The target, the large ribosomal subunit protein uL6 from Bacteria: MSKLARKPIQLPNNVKFSYENNIVKVEGPKGSLQLEVKMAKYVEITTENNLVFVKRKEESKEGRMYQGLYYALIKNMVIGVSEGYKKVLEIVGVGYQASLQGSDKLVLKLGFSHPVIFDIPKGITITLDQKGQQITVSGIDKYLVGETAAKIRSIKPPEPYKGTGIKYKDEHIIRKPGKAAIVGAAGGGKK
The starting binder, a minibinder of 84 residues: EEDGEDFFDELIDVFEELLEKEEGFGIEELDALMELMEKIAKAESSDEVEDVLEEAEEKYEDDPNFRKYIKILQEALQKAEERQ

Predicted complex (target, then binder):
């Protein structure tokens, strides 16, 4: 039995939830999101007081899978419209920095021949620290925030020896280990 | 012989954790994961689930973040099989 069948989603007092015509709508202080429940034949979504229940309509593999999917998606929507999501990126490297051009463009000086201009998606707010070394990507849509942060990082991912580039703030750079990649026996570099 | 519900429960738990906890998880990865989990739900055995996961590795070979998620699912399947 899926553990998810027993966990309701708690709605904060400032979040409104509706489910009509297979569309979940969630509204909170930071904005609104909606989700089409395309596999509504597998799930029943109900509210009781400030709790949202995602139950399966059938006892099947698909029923369990879609119950878990829509539970997680709705929970993320509730968090997004109430608290929001953010990802913090760091720019590492001498002379590297970010700046903003209006509210719709992020300009990155990353040691290339020209600055890189990144178009900021609708629904995303980017803020910078005073030095332009920390990039905060914010929004209510968890997946848009994550995608935007990943795209920015991909412009110049951390280099494996010096660690220069754009990294997530909490990312530990996996350096290319000379010995660790070939150590497999006897724990000792024996030959 | 029959795959118990245990390995599906493990995969569902991992799937929910990926959706809730993984940072950098974007719209394209969500769509890919939804398609992958639909195929897993239709699979009739753990061998079929392994095949589905291998096909996804090939389909998304140019997406290292999504390949990470596939590997996490493969590890969960292996752990579930080791308990039996």
């Amino acid at each position: 039995m899926s553990k998810l069948a027993r966990k309701p989603i708690q709605l904060p007092n400032n979040v409104k939830f509706s489910y009509e015509n297979n569309i979940v709508k969630v509204e909170g202080p930071k904005g609104s999101l909606q989700l089409e429940v395309k596999m509504a034949k597998y799930v029943e979504i109900t509210t009781e007081n400030n709790l949202v229940f995602v139950k399966r309509k059938e006892e099947s593999k698909e029923g369990r899978m879609y119950q878990g999917l829509y539970y997680a998606l709705i929970k993320n929507m509730v968090i997004g419209v109430s608290e929001g999501y953010k990802k913090v990126l760091e720019i590492v490297g001498v002379g590297y920095q970010a700046s903003l051009q209006g509210s719709d463009k992020l300009v990155l000086k990353l040691g290339f021949s020209h600055p890189v201009i990144f178009d900021i998606p609708k629904g995303i707010t980017i803020t910078l620290d005073q030095k332009g070394q920390q990039i905060t990507v914010s929004g209510i849509d968890k997946y848009l925030v994550g995608e935007t942060a990943a795209k920015i990082r991909s412009i110049k991912p951390p280099e494996p020896y010096k660690g220069t580039g754009i990294k997530y703030k909490d990312e530990h750079i996996i350096r290319k280990p000379g010995k660790a990649a070939i150590v497999g026996a006897a724990g000792g570099g024996k030959k | 012989e029959e795959d118990g519900e245990d390995f599906f429960d493990e995969l569902i738990d991992v799937f929910e954790e990926l959706l809730e906890k993984e940072e950098g998880f974007g719209i394209e990865e969500l769509d890919a994961l939804m398609e992958l989990m639909e195929k897993i739900a239709k699979a009739e055995s753990s061998d079929e689930v392994e095949d589905v996961l291998e096909e996804a590795e090939e389909k998304y070979e140019d997406d290292p973040n999504f390949r990470k998620y596939i590997k996490i699912l493969q590890e969960a399947l292996q752990k579930a099989e080791e308990r039996q």

uL6 is part of the large subunit of the bacterial ribosome, and the sequence above may be one domain of it. The binder sits against a surface built mostly from two stretches of target helix. One runs from K61 to N76 and offers L69, A72 and L73 as greasy ground, with M65 and Y66 beside them and the charged K61, E62 and R64 at one end. The other runs from K142 to E147 and presents Y143 and L144. Around these lie the target's first few residues, the strand residues K87 and Y168, and the loop residues D141 and D170.

The starting binder meets this surface with its first two helices and the loop between them. From helix 1, F15 and L19 reach L69, while D9 forms a salt bridge with R64. In the loop, E23 pairs with K87 and F25 rests on Y143. From helix 2, I27 and L30 cover Y143, M34 meets L69, and M37 meets M65. Every structure and every binding result described here comes out of a computer model; none was measured in a laboratory.

What happens if F15, in the middle of helix 1, becomes leucine, while its neighbor D13 becomes glutamate? With F15L and D13E together, the design is expected to be a weaker binder than the start, so the start remains the current lead. F15 lies against the target's L69. The leucine loses that contact and keeps only a light touch on M65, although the binder's M37 now reaches L69 instead. Residue 13 has no lasting contact with the target in either version. A likely reason is that leucine, smaller than phenylalanine, covers less of this greasy patch, but the two replacements were not separated.

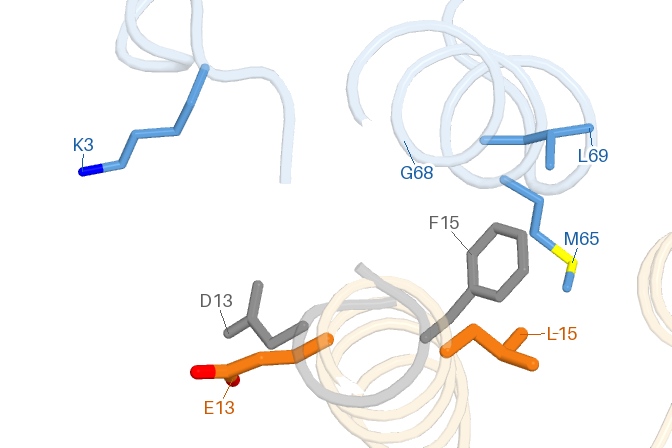
Close-up of F15L and D13E, with the old side chains in gray, the new ones in orange and the target's K3, M65, G68 and L69 in blue. The close-ups each come from a single predicted structure, whose polar contacts are dashed; the text follows the consensus of the predictions, so the two can differ.

Could phenylalanine serve at two leucine positions, L19 in helix 1 and L30 in helix 2? The L19F and L30F pair is expected to be a weaker binder, and the current lead stays the same. L19 sits on the target's L69 and A72, and its backbone hydrogen-bonds to K142 and Y143. F19 keeps L69 and the bond to Y143 but gives up A72 and the bond to K142. F30, by contrast, holds on to L73 and Y143 and adds L69. The extra bulk may fit poorly in a surface already well filled, though the pair doesn't show which ring matters more.

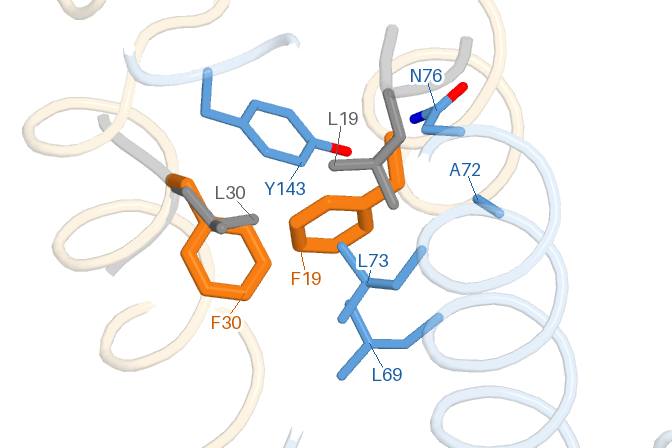
Close-up of L19F and L30F, with the target's L69, A72, L73, N76 and Y143.

Near the start of helix 1, F7 has no lasting contact with the target; what does tryptophan do there? F7W is expected to be a stronger binder than the start, and it becomes the current lead. The only new contact at this position is a light one, between W7 and the target's K61. Tryptophan's larger surface may let it reach the greasy part of the lysine side chain, but so slight a touch doesn't fully account for the gain.

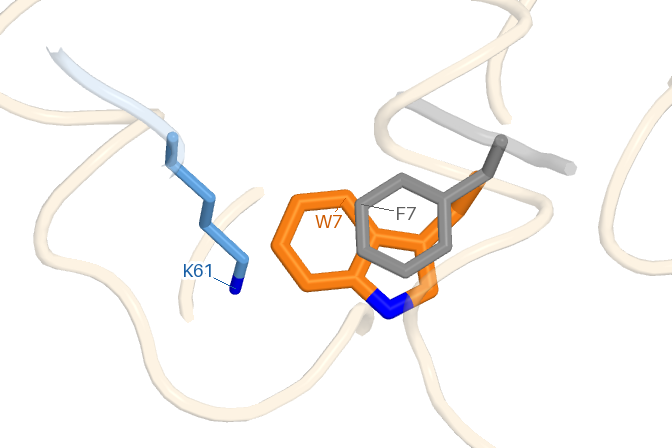
Close-up of F7W, with the target's K61.

How does a small polar side chain fare at that same position? The next step tries W7N, and it is expected to be a weaker binder, so W7 stays. N7 loses the light touch on K61. Nearby, the backbone bond to K61 passes from the binder's A43 to its A41, and far along the chain the binder's P64 picks up contacts with the target's R153 and Y168. Those additions evidently don't make up the difference. Asparagine is probably too short and too polar to replace what the large aromatic side chain offers beside K61.

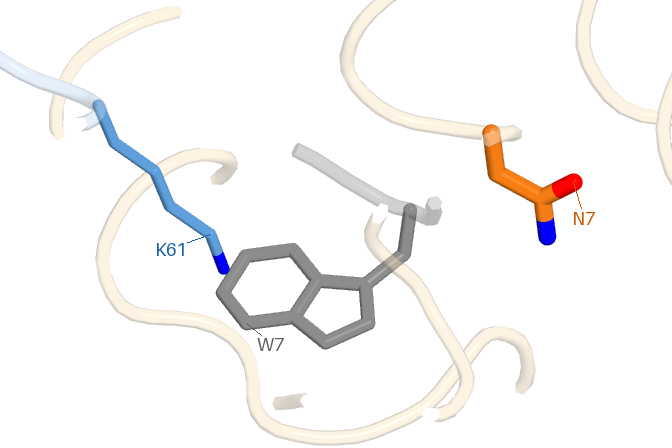
Close-up of W7N, with the target's K61.

What if D13 turns into valine and M37, in helix 2, into glycine? Together, D13V and M37G are expected to make a much weaker binder, and the current lead is unchanged. Residue 13 again has no lasting contact before or after. M37 rests on the target's M65, and glycine, with no side chain to offer, leaves only a faint contact there. The binder's F15 also loses L69, and its E38 loses a hydrogen bond to Y66. The missing methionine side chain is a plausible cause, but D13V came along with it and can't be cleared.

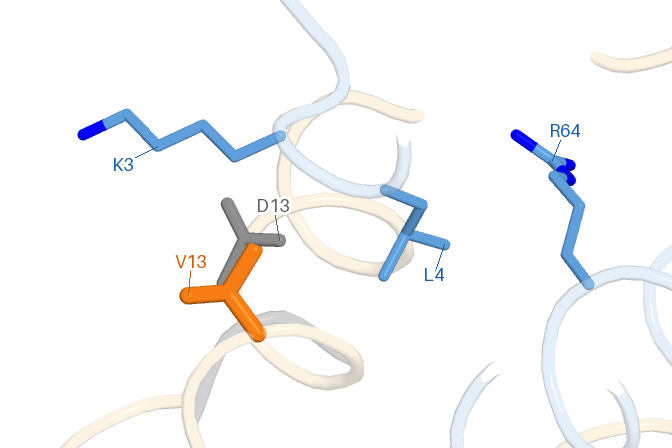
Close-up of D13V, with the target's K3, L4 and R64.

Can valine do the work at two positions at once, replacing L19 in helix 1 and A41 near the end of helix 2? The L19V and A41V pair is expected to be a stronger binder and becomes the current lead. V19 keeps everything L19 had: contact with L69 and A72, and backbone bonds to N76 and Y143. V41 does more than the alanine, which touched only K61, since it also reaches E62 and M65. The binder's E20 gains contact with K75 and a backbone bond to N76. The wider nonpolar contact at 41 is the clearest visible change, though the two valines were never tried apart.

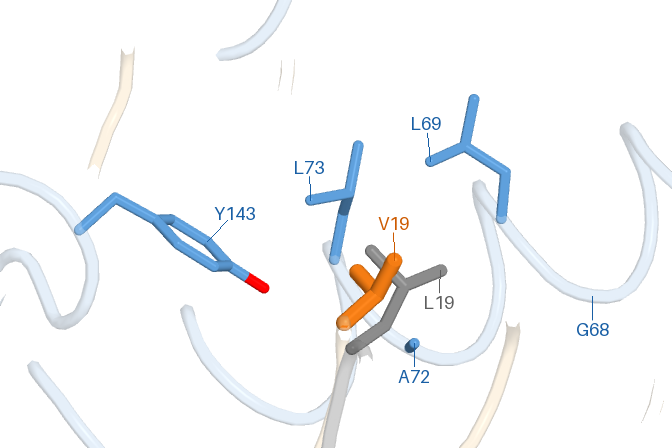
Close-up of L19V, with the target's G68, L69, A72, L73 and Y143.

In the loop before helix 2, F25 lies on the target's Y143; would methionine suit that spot? F25M is expected to be a stronger binder, and it is carried forward as the current lead. M25 touches the same tyrosine, so the contact is changed in kind rather than lost. Around it, L30 now also settles on Y143, and the binder's E28 gains a backbone bond to E147. Methionine is nonpolar like phenylalanine but more flexible, which may let its neighbors sit closer.

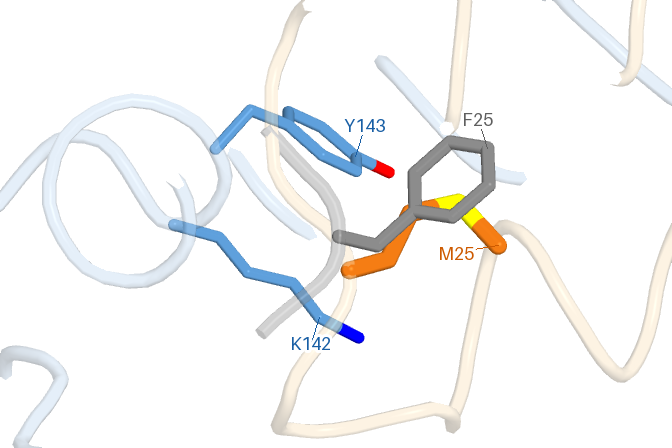
Close-up of F25M, with the target's K142 and Y143.

Does it matter which positive side chain sits at 21, near the end of helix 1? K21R is expected to bind about as well as the current lead, which therefore stays in place. Both the lysine and the arginine only graze the target's K142. Since each carries the same positive charge toward another positive charge, neither has an obvious attraction to gain. Small shifts elsewhere, with V19 finding L69 and E28 losing contact with E147, leave the prediction where it was.

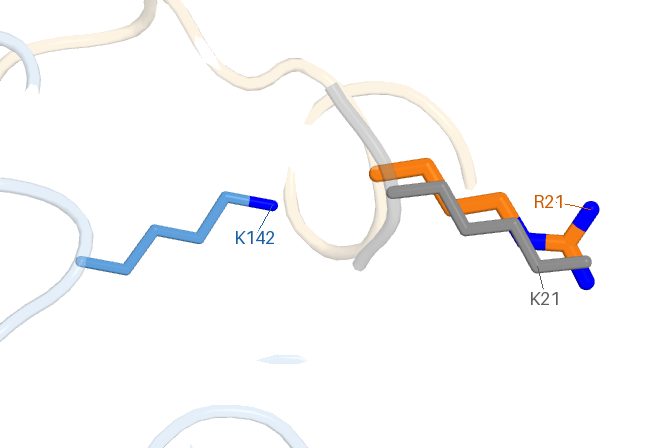
Close-up of K21R, with the target's K142.

The next step makes two replacements: G26R in the loop, and V41L near the end of helix 2. What do they do together? The result is expected to be a weaker binder, and the current lead keeps G26 and V41. L41 touches the same K61, E62 and M65 that V41 does, so nothing there explains the drop. R26 reaches the target's E147 and A150, a reasonable match of charge with E147, but the neighboring I27 loses a backbone bond with Y143 and its contact with L144. The bulky arginine may disturb this loop, although the pair leaves the blame unsettled.

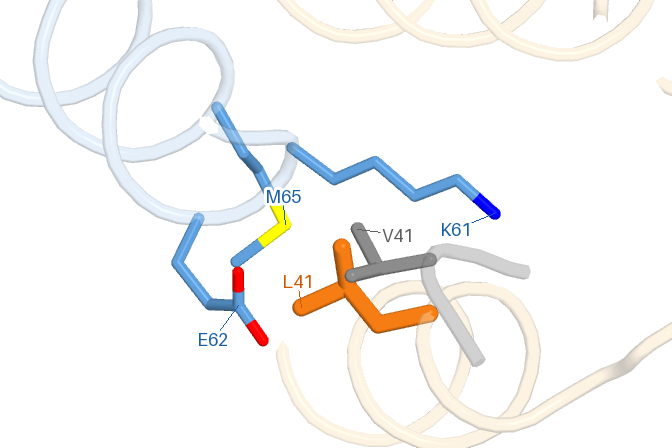
Close-up of V41L, with the target's K61, E62 and M65.

Can the same stretch take on more polar chemistry, with G24N in the loop and I27Y at the start of helix 2? This pair is expected to be a stronger binder and becomes the current lead. G24 only brushes K87 and G146, while N24 hydrogen-bonds to K87 and rests on Y168. I27 covers Y143, L144 and E147. Y27 stays on Y143 and L144, keeps the backbone bond to E147, and adds a hydrogen bond to D141. It does lose the backbone bond with Y143, and E28 moves away from E147, a residue of like charge. New side chains that are both polar and able to cover the surface probably help, but the credit belongs to the pair.

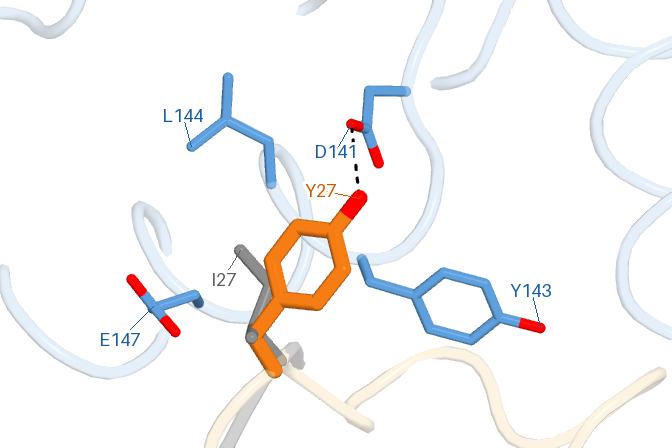
Close-up of I27Y, with the target's D141, Y143, L144 and E147.

L30 in helix 2 now touches the target's Y143; what if it becomes tryptophan? L30W, made alone, is expected to be a much weaker binder, and leucine stays in the current lead. Locally the change looks generous, because W30 reaches L69 and L73 as well as Y143. The cost appears in helix 1 and the loop after it: E20 loses A72 and its backbone bond to N76, and E22 loses its backbone bond to K142. The likeliest reading is that the large side chain pushes the binder out of its best fit.

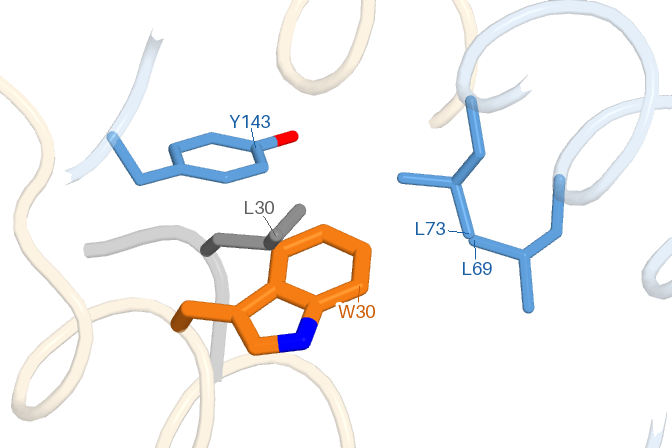
Close-up of L30W, with the target's L69, L73 and Y143.

Would a negative charge work at 25, where methionine meets Y143? M25E is expected to be a weaker binder, so M25 remains. E25 still lies against Y143, and the neighboring E23 adds contact with K87. Meanwhile the backbone bonds rearrange: V19 trades Y143 for K142, E20 loses N76, and Y27 loses E147. A charged side chain is probably a poorer partner than a nonpolar one for the face of a tyrosine.

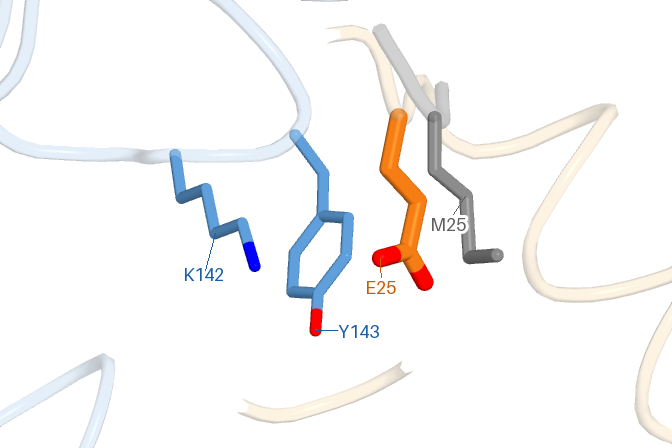
Close-up of M25E, with the target's K142 and Y143.

E23, in the loop, forms a salt bridge with K87 but also sits near the negative D170; what does proline do in its place? E23P is expected to bind about as well as the current lead, which doesn't change. P23 only skims K87 and K142. The replacement gives up an attraction and a repulsion together, and the two may roughly cancel.

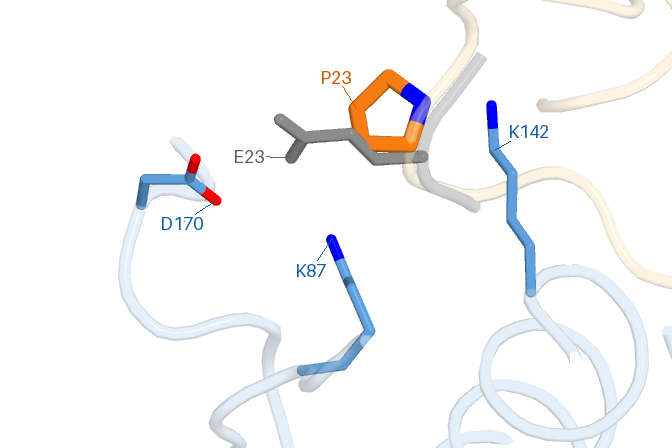
Close-up of E23P, with the target's K87, K142 and D170.

In helix 2, E38 touches M65 and hydrogen-bonds to Y66; can phenylalanine stand in for it? E38F is expected to be about as good a binder, and the current lead is kept. F38 has no bond to Y66 and only a loose contact with M65, but the binder's M34 moves onto M65. The bond to Y66 is apparently not one the prediction depends on heavily.

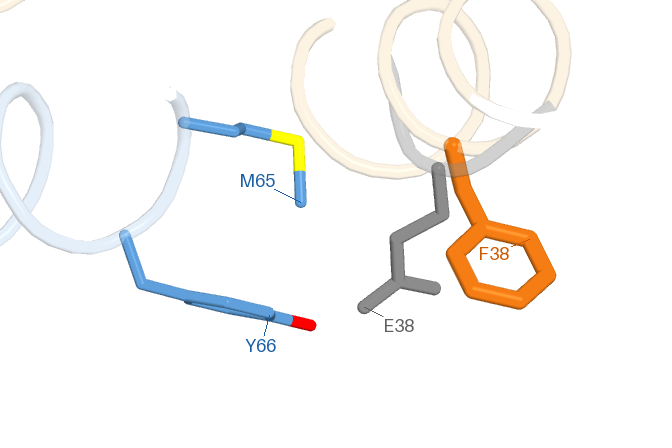
Close-up of E38F, with the target's M65 and Y66.

What about K39, a helix 2 residue with no lasting contact with the target? With K39L, the design is expected to bind about equally well, and the current lead stands. The leucine finds no contact of its own, and the one small gain is V19 touching L69. A side chain that doesn't meet the target has little direct way to change binding, which fits the result.

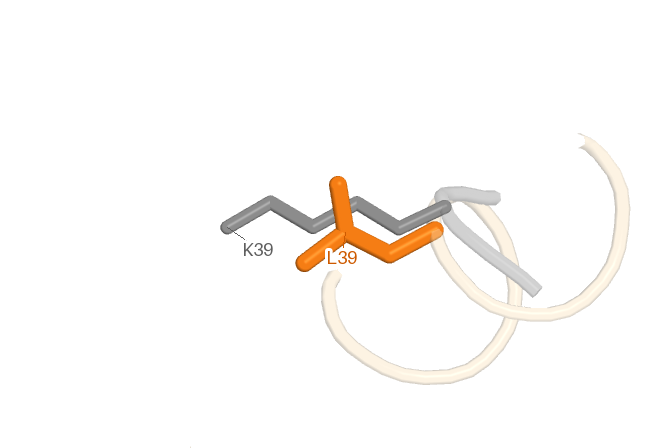
Close-up of K39L, where no target residue is close enough to be drawn.

E16, in helix 1, hydrogen-bonds to the target's S2 and to the backbone of A5, and also touches G68. What if it loses its charge through E16Q, while E50 in helix 3 becomes arginine? The E16Q and E50R pair is expected to match the current lead, which stays as it is. Q16 bonds to the backbone of L4 instead and still touches G68, while residue 50 meets nothing on the target either way. Glutamine is about the same size and still polar, so it can plausibly replace one set of hydrogen bonds with another.

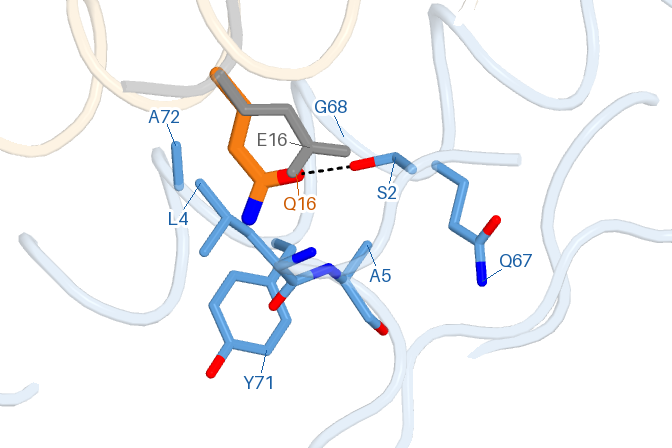
Close-up of E16Q, with the target's S2, L4, A5, Q67, G68, Y71 and A72.

Do V14T in helix 1 and P64A in helix 4 make any difference, given that neither residue has lasting contact with the target? The pair is expected to bind about as well as the current lead, and neither replacement is carried forward. Both new side chains also stay clear of the target. E16 gains a salt bridge with the target's R6, a sensible pairing of opposite charges, yet the prediction barely moves.

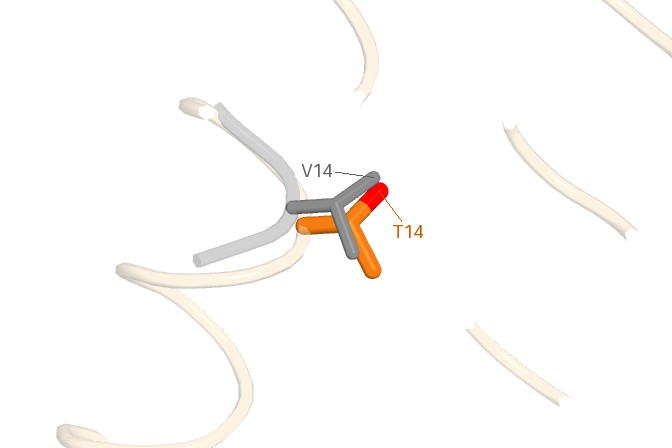
Close-up of V14T, where no target residue is close enough to be drawn.

How does E16Q behave with a different partner, E54D in helix 3? This pair, too, is expected to be on a par with the current lead, which is retained. This time Q16 keeps only its contact with G68 and loses the bonds to S2 and A5. The binder's E5 forms a salt bridge with K61, which may offset part of that loss. Residue 54 has no lasting contact in either form.

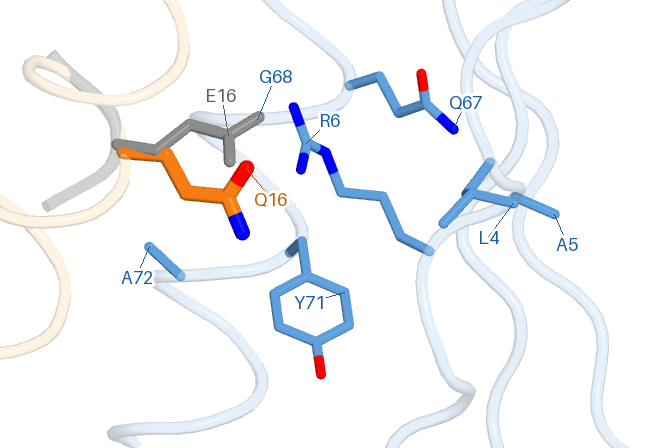
Close-up of E16Q, with the target's L4, A5, R6, Q67, G68, Y71 and A72.

The best design is therefore the one that carries F7W, L19V, A41V, F25M, G24N and I27Y. It is expected to be a much stronger binder than the start, and the model is confident about how its interface is arranged.

The final binder: EEDGEDWFDELIDVFEELVEKEENMGYEELDALMELMEKIVKAESSDEVEDVLEEAEEKYEDDPNFRKYIKILQEALQKAEERQ

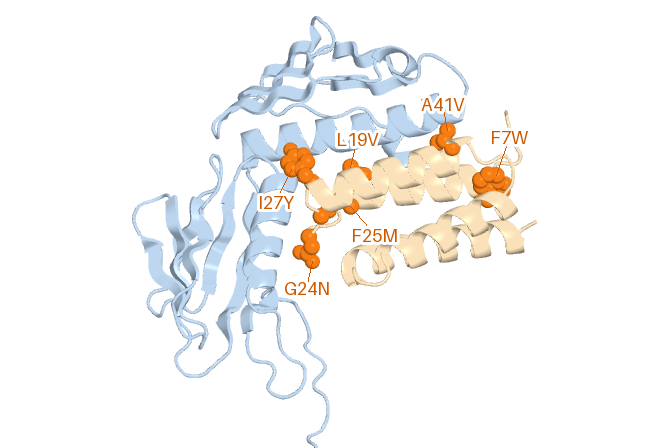
The whole final complex, with the target in pale blue, the binder in pale orange, and the side chains that differ from the start shown as orange spheres.

What, then, does this face of uL6 want from a binder? The predictions favor a nonpolar core of moderate size, set against M65, L69, A72, L73 and Y143. At binder position 30, leucine is the safest choice: tryptophan alone is predicted to be much worse, and phenylalanine was part of a weaker pair. Position 19 does well with valine, and phenylalanine there belonged to that same weaker pair. At 15, phenylalanine looks preferable to leucine, and at 37, methionine looks preferable to glycine, though both of those comparisons included a change at 13.

At the edges, the preferences become more specific. Position 7, near K61, favors tryptophan over both phenylalanine and asparagine. Position 41 seems to gain from valine rather than alanine, with the caution that L19V came at the same time; leucine there is unresolved, because it was tried only with G26R. Position 25, on Y143, favors flexible, nonpolar methionine over phenylalanine or glutamate. Positions 24 and 27 do well as asparagine and tyrosine, which add polar contacts with K87 and D141 without giving up coverage of the surface, but they were tested only as a pair.

Charge calls for a lighter hand. The target's K61, R64, K75 and K87 invite acidic partners, and D9 and E20 in the final binder answer R64 and K75, though neither was varied. E23 can become proline with little predicted change, perhaps because D170 sits near K87. Positions 16, 21 and 38 also tolerate the replacements tried, so a visible hydrogen bond or salt bridge isn't always worth protecting at any cost. What the predictions advise against is oversized side chains at 30, a negative charge at 25 and, more tentatively, arginine at 26 or the loss of the side chain at 37. A larger side chain can gain contacts where it sits and still weaken the predicted fit as a whole.